# Reading a nanobody interface, mutation by mutation

The target is a vertebrate saccharopine dehydrogenase-like oxidoreductase, or possibly one domain of it. All structures here are models, so every effect on binding is a prediction rather than a measurement.

Target sequence: MEINQRPYHLVVFGASGFTGQFVAEEVAREQVASGQSSSLPWAVAGRSREKLQRVLERAALKLGRPTLSSKVGIIICDVTNPASLDEMAKQAAIVLNCVGPYRFYGEPVVKACVENGTSCIDICGEPQTPLKH

Starting nanobody: QVQLVESGGGSVQPGESLRLSCQASGRFSLIIEMAWYRQAPGKQRELVARISFGGGTEYGDSAWGRFTISRDNTRNTVYLQMTSLNVEDTAVYYCNGNALSLTPDLRLENYWGRGTQVTVSS

Here is the predicted structure of the unmutated complex.
């Protein structure tokens, strides 16, 4: 399926994590600011539907848009499950990857995106602690 | 359209401390990563520290144990707290940032500041 025929332009993967919550809120803010009901369709992705729903509800409250959570897709995706990464990637033109740390989890996401012609932007690629004392 | 402006550089004596700041301004949705690099005369530019939007950090060998990077996402500002400075820390310090724009052409672009001089001399 060609990129412009996919259900989502943008997917925020890892949206229930610390970084992902801020990214999802910024995407929501930009979509509201555009003022277009046909603005680019997007989704949040992660392991827990409940946590993803709470992220969207929090963003909806902050932006004063109670219908936001019903207009944003939810994709269940686990970075340790290659089939779920493939299913996510083929639904999107662009994946914003917020699942970290990148050195452990970034490569599988990039691979799934490359195999499906999906653009992948890594938001959270960093080591956790200094490598020296 | 994004500008990174460093401040806080100057001259100090060995053992003293400095705090550098870099503020991002212009048109962007997120600055997903901010970093400090430095370049001493006759040397290649090297990473000092980087920090992701979520607060994760990485330090270069020269900064280990003495420098701390932090950021304030509401002000789009990154800081470098430098302690126990020595003569080998003399360099121009550059701010670097990856700016994400979520508007129609969704773009990720890398920007550099003009640098701020840090001089450590007795």
């Amino acid at each position: 399926m060609e990129i412009n025929q996919r259900p989502y332009h943008l997917v925020v993967f890892g949206a229930s994590g610390f970084t992902g919550q801020f990214v999802a809120e910024e995407v929501a803010r930009e979509q509201v600011a555009s003022g277009q009901s046909s603005s680019l369709p997007w989704a949040v992705a992660g392991r827990s539907r409940e946590k993803l729903q709470r992220v969207l509800e929090r963003a909806a409250l902050k932006l004063g848009r109670p219908t936001l959570s019903s207009k944003v897709g939810i994709i269940i995706c686990d970075v340790t499950n290659p089939a779920s990464l493939d299913e996510m990637a083929k639904q999107a033109a662009i994946v914003l990857n917020c699942v970290g740390p990148y050195r452990f989890y970034g490569e599988p996401v990039v691979k799934a995106c490359v195999e499906n012609g999906t653009s992948c932007i890594d938001i959270c690629g960093e080591p956790q602690t200094p490598l020296k004392h | 359209q994004v500008q990174l402006v460093e401040s806080g550089g100057g001259s100090v004596q060995p053992g003293e401390s400095l705090r550098l700041s870099c503020q991002a301004s212009g048109r962007f949705s997120l600055i997903i990563e901010m970093a400090w690099y430095r370049q001493a005369p006759g040397k290649q530019r090297e990473l000092v520290a980087r920090i992701s939007f979520g607060g994760g950090t990485e330090y270069g060998d020269s900064a280990w144990g003495r420098f701390t990077i932090s950021r304030d996402n509401t002000r789009n500002t990154v800081y470098l707290q430098m302690t126990s400075l020595n003569v080998e820390d003399t360099a121009v310090y550059y701010c670097n940032g990856n700016a994400l724009s979520l508007t129609p052409d969704l773009r990720l672009e890398n920007y550099w500041g003009r640098g701020t001089q840090v001089t450590v001399s007795s």

Numbering runs sequentially along each chain, not by an antibody scheme. Initially, the nanobody's CDR1 lies along a target helix: S29 hydrogen-bonds to target E30, and L30 touches V23 and E26, while I32 reaches target loop residue I123. In CDR2, F53 rests against target T19 and F22. In CDR3, L102 meets target V27 and E30, and L106 meets the target's strand residues L10 and I94. Framework W64 contacts target K132 and H133.

Each variant is compared with its parent, the best design so far.

## E58→D and D105→P

What follows from shortening a CDR2 acid and placing proline in CDR3?

Prediction: The pair is computed to be favorable and is carried forward. E58 only grazes target P127, and neither new residue holds a steady contact. Elsewhere, binder F28 gains a backbone hydrogen bond to target E30 and contacts with A33 and S34. The benefit may be indirect, perhaps through loop shape.

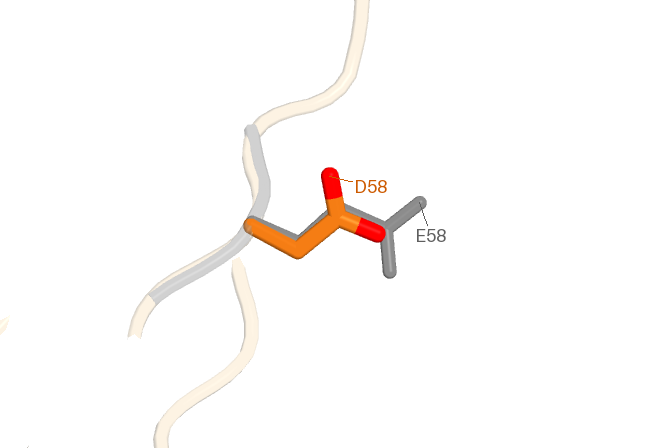
E58→D, with the old binder overlaid on the new pose and no target residue near enough to draw; close-ups show old side chains gray, new ones orange and target residues blue. Here and below, any dashes link polar atoms that lie close in one sampled model; some don't hold up in repeat predictions, and the text doesn't count them.

## F28→N and I32→P

How does CDR1 respond to asparagine and proline?

Prediction: Binding is predicted to diminish sharply, and the parent stays. Its F28 lies against target A33 and S34, and I32 against I121 and I123. The variant cannot be placed reliably. Lost hydrophobic surface or a backbone constrained by proline could be responsible.

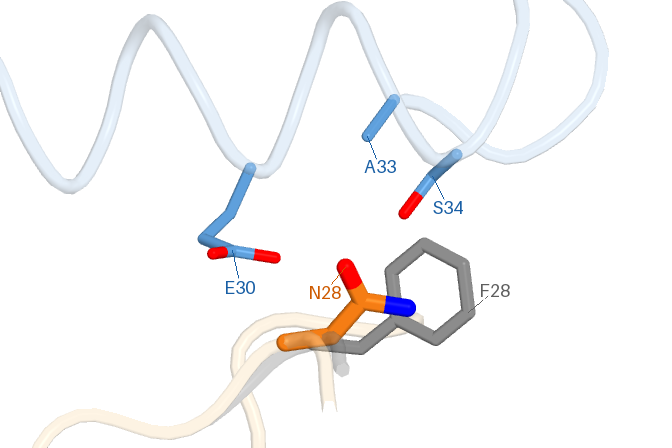
F28→N beside target E30, A33 and S34.

## S52→F and T57→A

What do phenylalanine and alanine do in CDR2?

Prediction: This variant is a better predicted binder and becomes the parent. Where S52 merely brushes target I123 and G125, F52 settles against both. Position 57 has no steady contact before or after. The ring covering this nonpolar loop patch is the likelier contributor, though it is not tested alone.

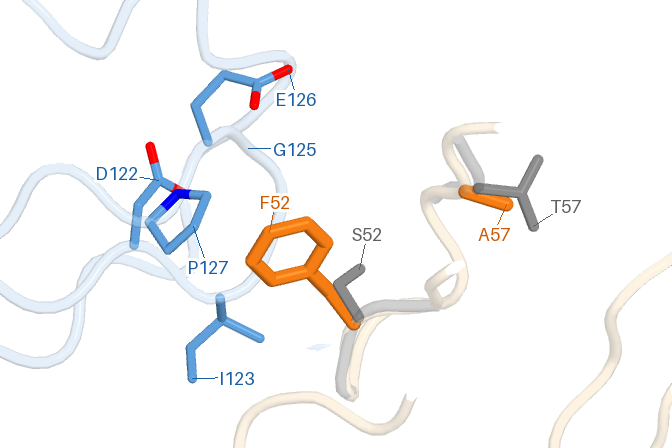
S52→F and T57→A with target D122, I123, G125, E126 and P127.

## F28→W and L100→R

What happens with tryptophan in CDR1 and arginine in CDR3?

Prediction: The calculation strongly disfavors the pair, so neither is kept. In the parent, F28 meets the target helix and L100 meets target I121; the variant has no dependable pose. A charge beside isoleucine may be costly, or tryptophan may fit poorly.

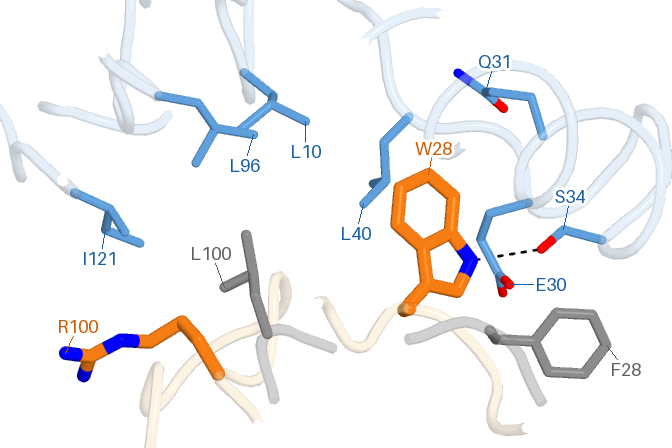
F28→W and L100→R among target residues including E30, S34 and I121.

## F53→Y

What does adding a hydroxyl to this CDR2 ring do?

Prediction: The mutation is predicted to boost binding and joins the parent. Y53 keeps phenylalanine's contacts with target T19, V23 and I123, adds a hydrogen bond to E26, and pairs backbone to backbone with I123. Tyrosine seems suited to a nonpolar patch with an acid at its edge.

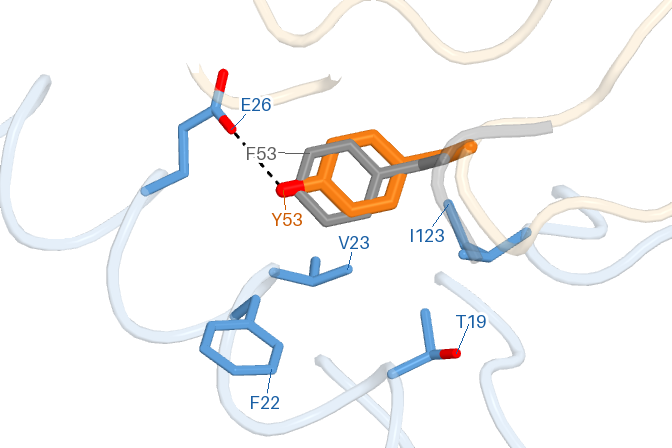
F53→Y with target T19, F22, V23, E26 and I123.

## G56→N and P104→S

How do small polar residues fare at these CDR2 and CDR3 positions?

Prediction: The variant is predicted to bind far worse and is set aside. G56 shares a backbone hydrogen bond with target C124. N56 instead bonds to the backbone of target C124 and G125 and touches G125 through P127. Position 104 skims target L40 either way. Binder S29 gains contact with target E30, but F28 loses its helix contacts, suggesting that local gains come with a shifted fit.

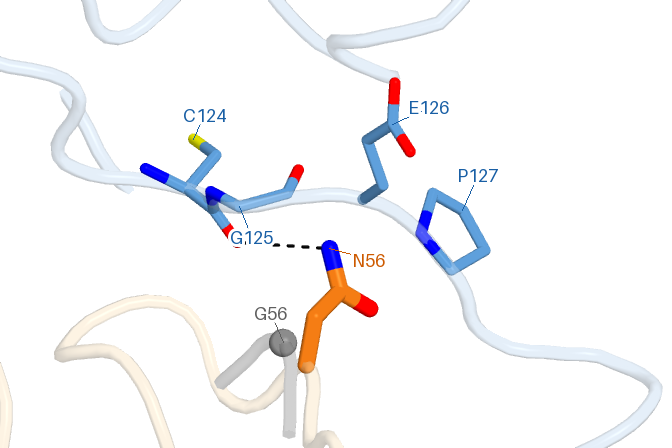
G56→N beside target C124, G125, E126 and P127.

## L106→I

What comes of exchanging this CDR3 leucine for its isomer?

Prediction: The swap is computed to be highly unfavorable, and leucine stays. L106 touches target H9, L40 and I94, whereas I106 misses L40. Binder F28 also loses its helix contacts, though S29 gains a hydrogen bond to target E30. Isoleucine branches nearer the backbone, which may suit this site poorly.

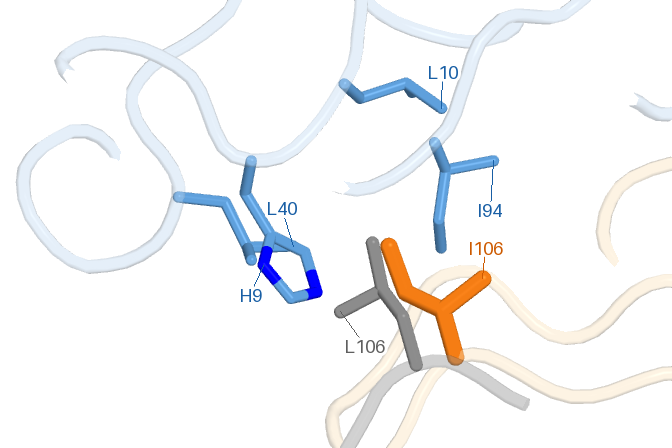
L106→I with target H9, L10, L40 and I94.

## S101→D and L106→A

What is the effect of adding an acid and trimming a leucine in CDR3?

Prediction: The result is a much poorer predicted binder and is dropped. S101 has no steady contact, but D101 sits near the like charge of target E30. A106 loses target L40 and scarcely reaches H9 and I94, while binder F28 loses its hold. Both repulsion and lost packing plausibly contribute.

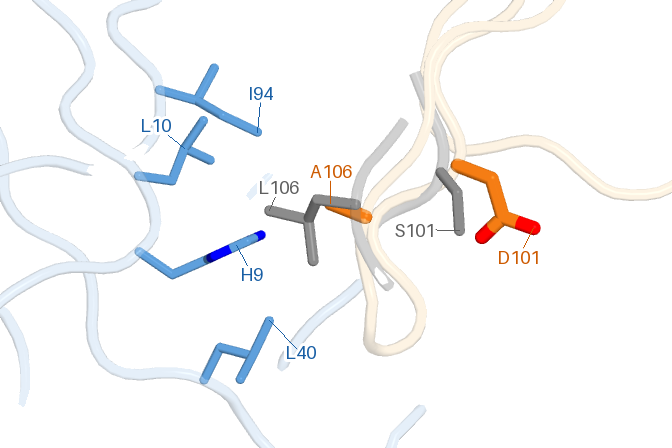
S101→D and L106→A, shown with target H9, L10, L40 and I94.

## G54→Y and T103→N

How does the design take tyrosine in CDR2 and asparagine in CDR3?

Prediction: The pair is predicted to diminish binding greatly, leaving the parent in place. G54 makes a backbone hydrogen bond with target I123, while T103 only grazes target S34. No convincing pose emerges for the variant. A ring may not fit where glycine approaches the target so closely.

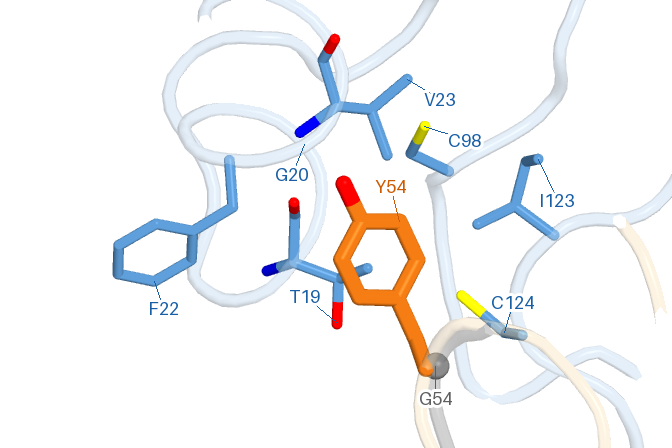
G54→Y overlaid on the parent's pose, with target residues including T19, V23, I123 and C124.

## F28→R and L108→K

What do positive charges in CDR1 and CDR3 bring?

Prediction: Computed binding is about unchanged, so the parent is retained. R28 keeps the backbone bond to target E30 and contact with S34, but loses A33. K108 touches target I121 as leucine does. The long nonpolar stems of these side chains may stand in for the originals.

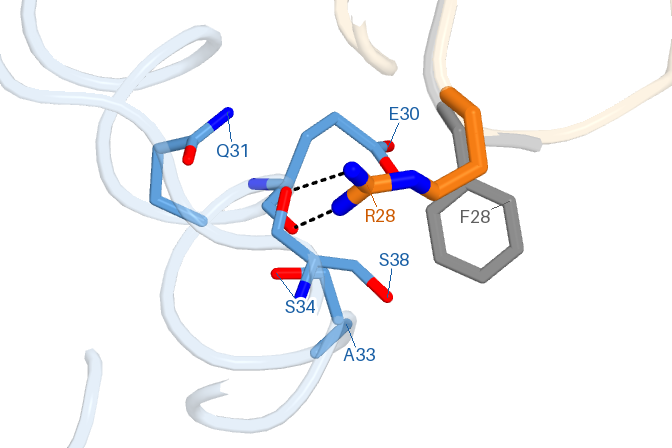
F28→R with target E30, Q31, A33, S34 and S38.

## L30→F and G56→N

What results from enlarging one residue each in CDR1 and CDR2?

Prediction: This combination is heavily disfavored by the calculation and is discarded. F30 keeps leucine's contact with target E26 and adds I123. N56 replaces glycine's backbone pairing with bonds to the target backbone at C124 and G125. Binder S29 engages target E30, but F28 loses its contacts. G56→N again accompanies that loss, making it a suspect without isolating it.

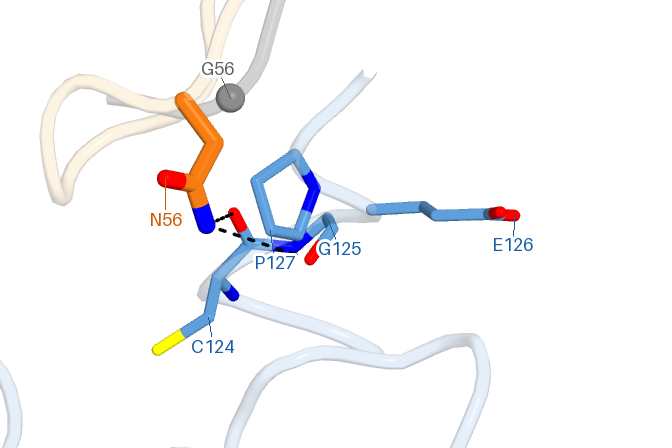
G56→N against target C124, G125, E126 and P127.

## I32→V

What does removing one carbon from this CDR1 residue do?

Prediction: The variant is predicted to bind about as well, and the parent keeps I32. Valine preserves the contacts with target I121 and I123, so a smaller branched hydrophobic residue appears sufficient.

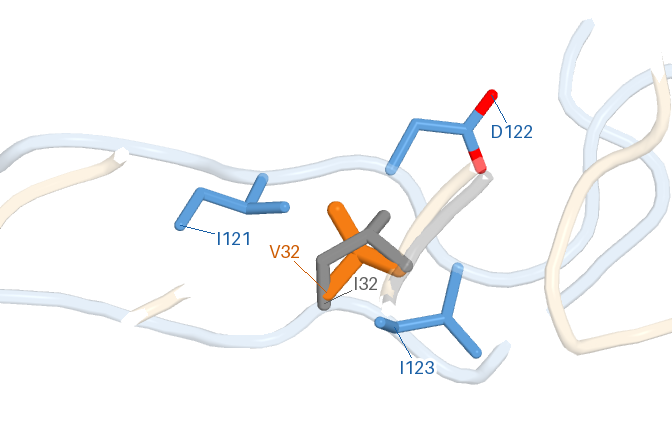
I32→V with target I121, D122 and I123.

## F28→R and P104→N

How does arginine in CDR1 combine with asparagine in CDR3?

Prediction: The pair is computed to be roughly neutral and is not adopted. R28 trades the backbone bond and target A33 contact for a salt bridge to E30 and a hydrogen bond to S34. N104 sits more firmly against target L40 than proline does. Binder Y53 adds packing with target E26, while L108 loses target I121. Gains and losses may cancel.

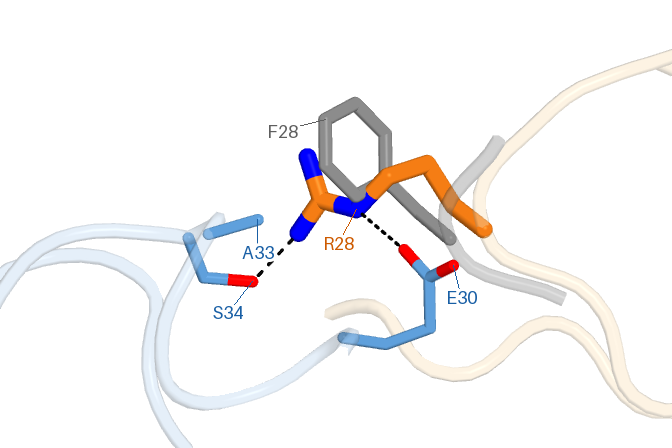
F28→R beside target E30, A33 and S34.

## L106→A

What does this CDR3 truncation do on its own?

Prediction: It is predicted to bind worse, so L106 remains. Alanine loses target H9 and only brushes L40 and I94. Binder S29, L30 and L102 gain contacts with target E30, V23 and L10, respectively, but F28 loses its own. The drop is milder than with S101→D included, suggesting that the acid adds a penalty. It is also milder than with isoleucine, so shape seems to matter as well as size.

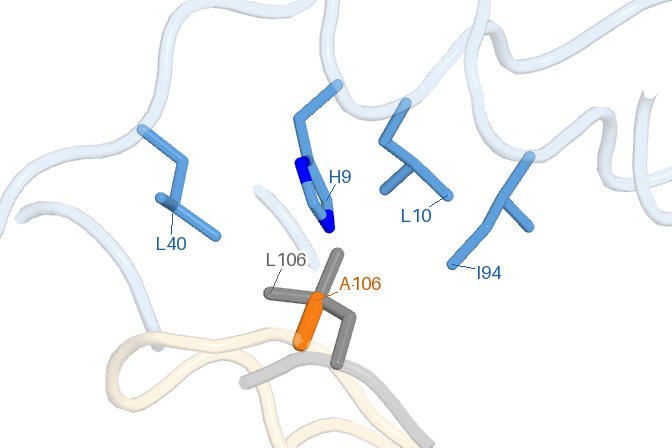
L106→A with target H9, L10, L40 and I94.

## L30→H and G54→V

What follows from histidine in CDR1 and valine in CDR2?

Prediction: The variant is a far poorer predicted binder, and the parent stands. There, L30 touches target E26 and G54 bonds to the backbone of target I123. The variant's placement is uncertain. Crowding at position 54 could explain this, although histidine may contribute.

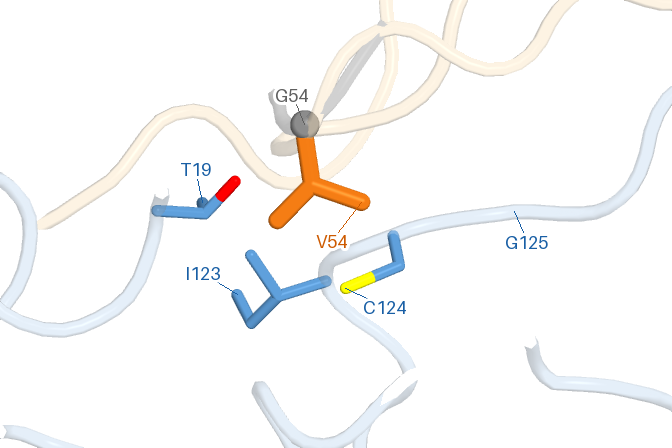
G54→V overlaid on the parent's pose, with target T19, I123, C124 and G125.

## S29→D

How does an aspartate fare at this CDR1 position?

Prediction: The mutation is computed to be strongly unfavorable and is not kept. Serine lightly touches target E26, whereas aspartate presses against the negatively charged target E30. Binder T103 gains a hydrogen bond to E30, but F28 loses its helix contacts. Repulsion probably unsettles CDR1.

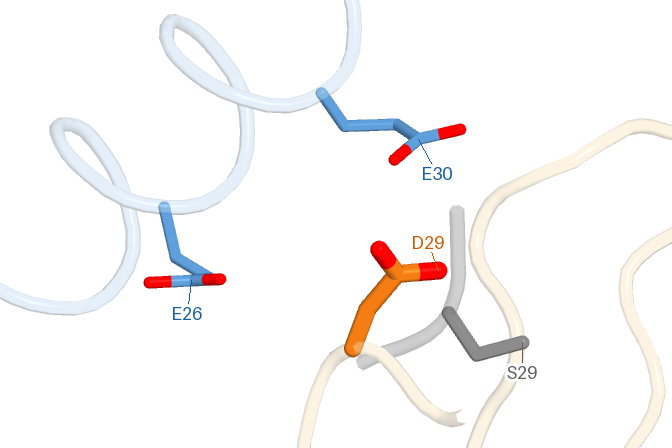
S29→D near target E26 and E30.

## G54→V and A57→T

What happens when CDR2 takes a valine and regains its original threonine?

Prediction: Predicted binding diminishes steeply, and the parent is unchanged. Its G54 bonds to target I123, and A57 skims target E126, P127 and Q128. The variant yields no trustworthy pose. Since earlier designs accommodate T57, replacing glycine is the likelier cause.

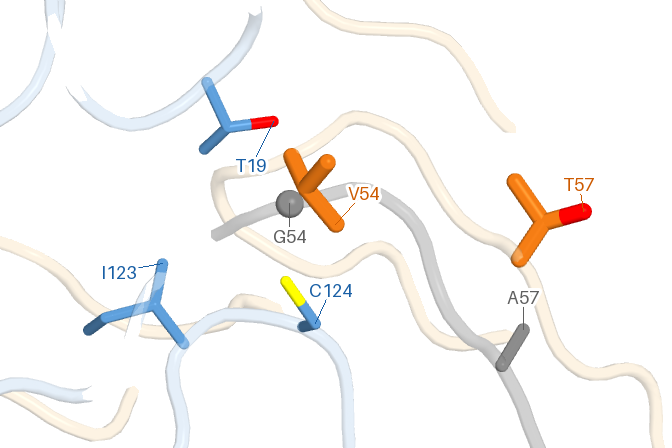
G54→V and A57→T with target T19, I123 and C124.

## R27→K and P104→T

What comes of lysine in CDR1 and threonine in CDR3?

Prediction: The calculation disfavors this pair by a wide margin, so it is dropped. R27 forms a salt bridge with target E30, while K27 finds no steady partner. Position 104 grazes target L40 before and after. The lost bridge is the clearest explanation, though threonine could also alter the loop.

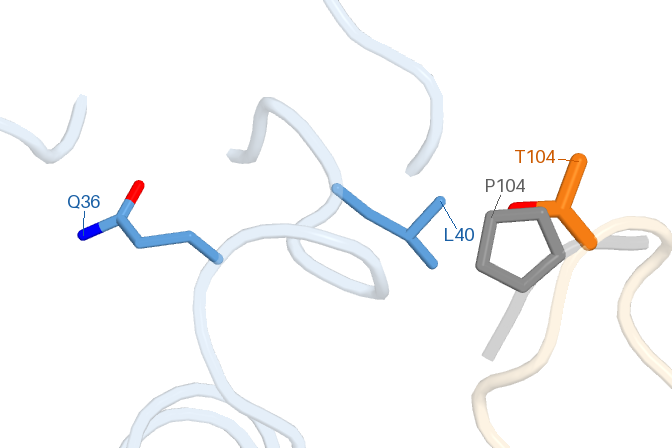
P104→T with target Q36 and L40.

## What the predictions favor

The best design carries S52→F, F53→Y, T57→A, E58→D and D105→P. It is predicted to bind far better than the start, with a confidently modeled interface.

Final nanobody: QVQLVESGGGSVQPGESLRLSCQASGRFSLIIEMAWYRQAPGKQRELVARIFYGGGADYGDSAWGRFTISRDNTRNTVYLQMTSLNVEDTAVYYCNGNALSLTPPLRLENYWGRGTQVTVSS

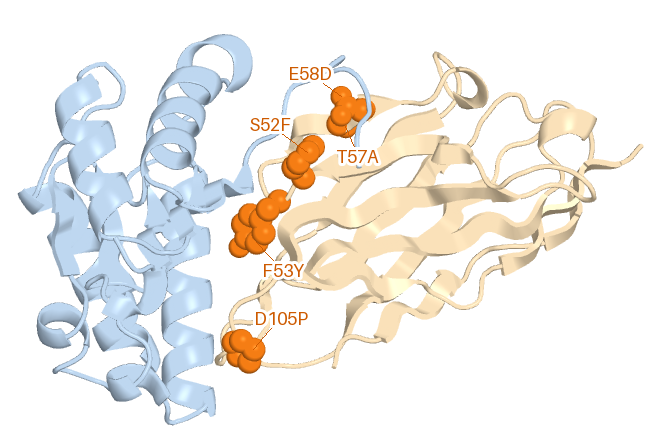
The final complex, with the target pale blue, the binder pale orange and side chains that differ from the start as orange spheres.

In CDR2, the predictions favor aromatic residues: F52 over target I123 through G125, and Y53 against target T19, V23 and I123, hydrogen-bonding to E26. They also favor glycine at 54 and 56, where the binder's backbone pairs with target I123 and C124. Every variant replacing either glycine is computed to be much worse, though each carries a second mutation.

Along the acidic target helix, the models favor R27 bridging to target E30 and F28 lying against A33 and S34. Arginine at 28 is tolerated in the pairs tried. Acids at binder positions 29 and 101 approach target E30 and are best avoided.

The target's nonpolar strand residues call for hydrophobic partners. Isoleucine or valine serves at binder position 32, with L100 and L108 also covering target I121, although lysine appears acceptable at 108. Against target H9, L40 and I94, leucine at 106 is favored over both isoleucine and alanine.

Finally, added local contacts are not enough: several poorer predicted binders gain them while losing F28's hold on the helix. The predictions favor designs that engage the target's helix, strands and loop together.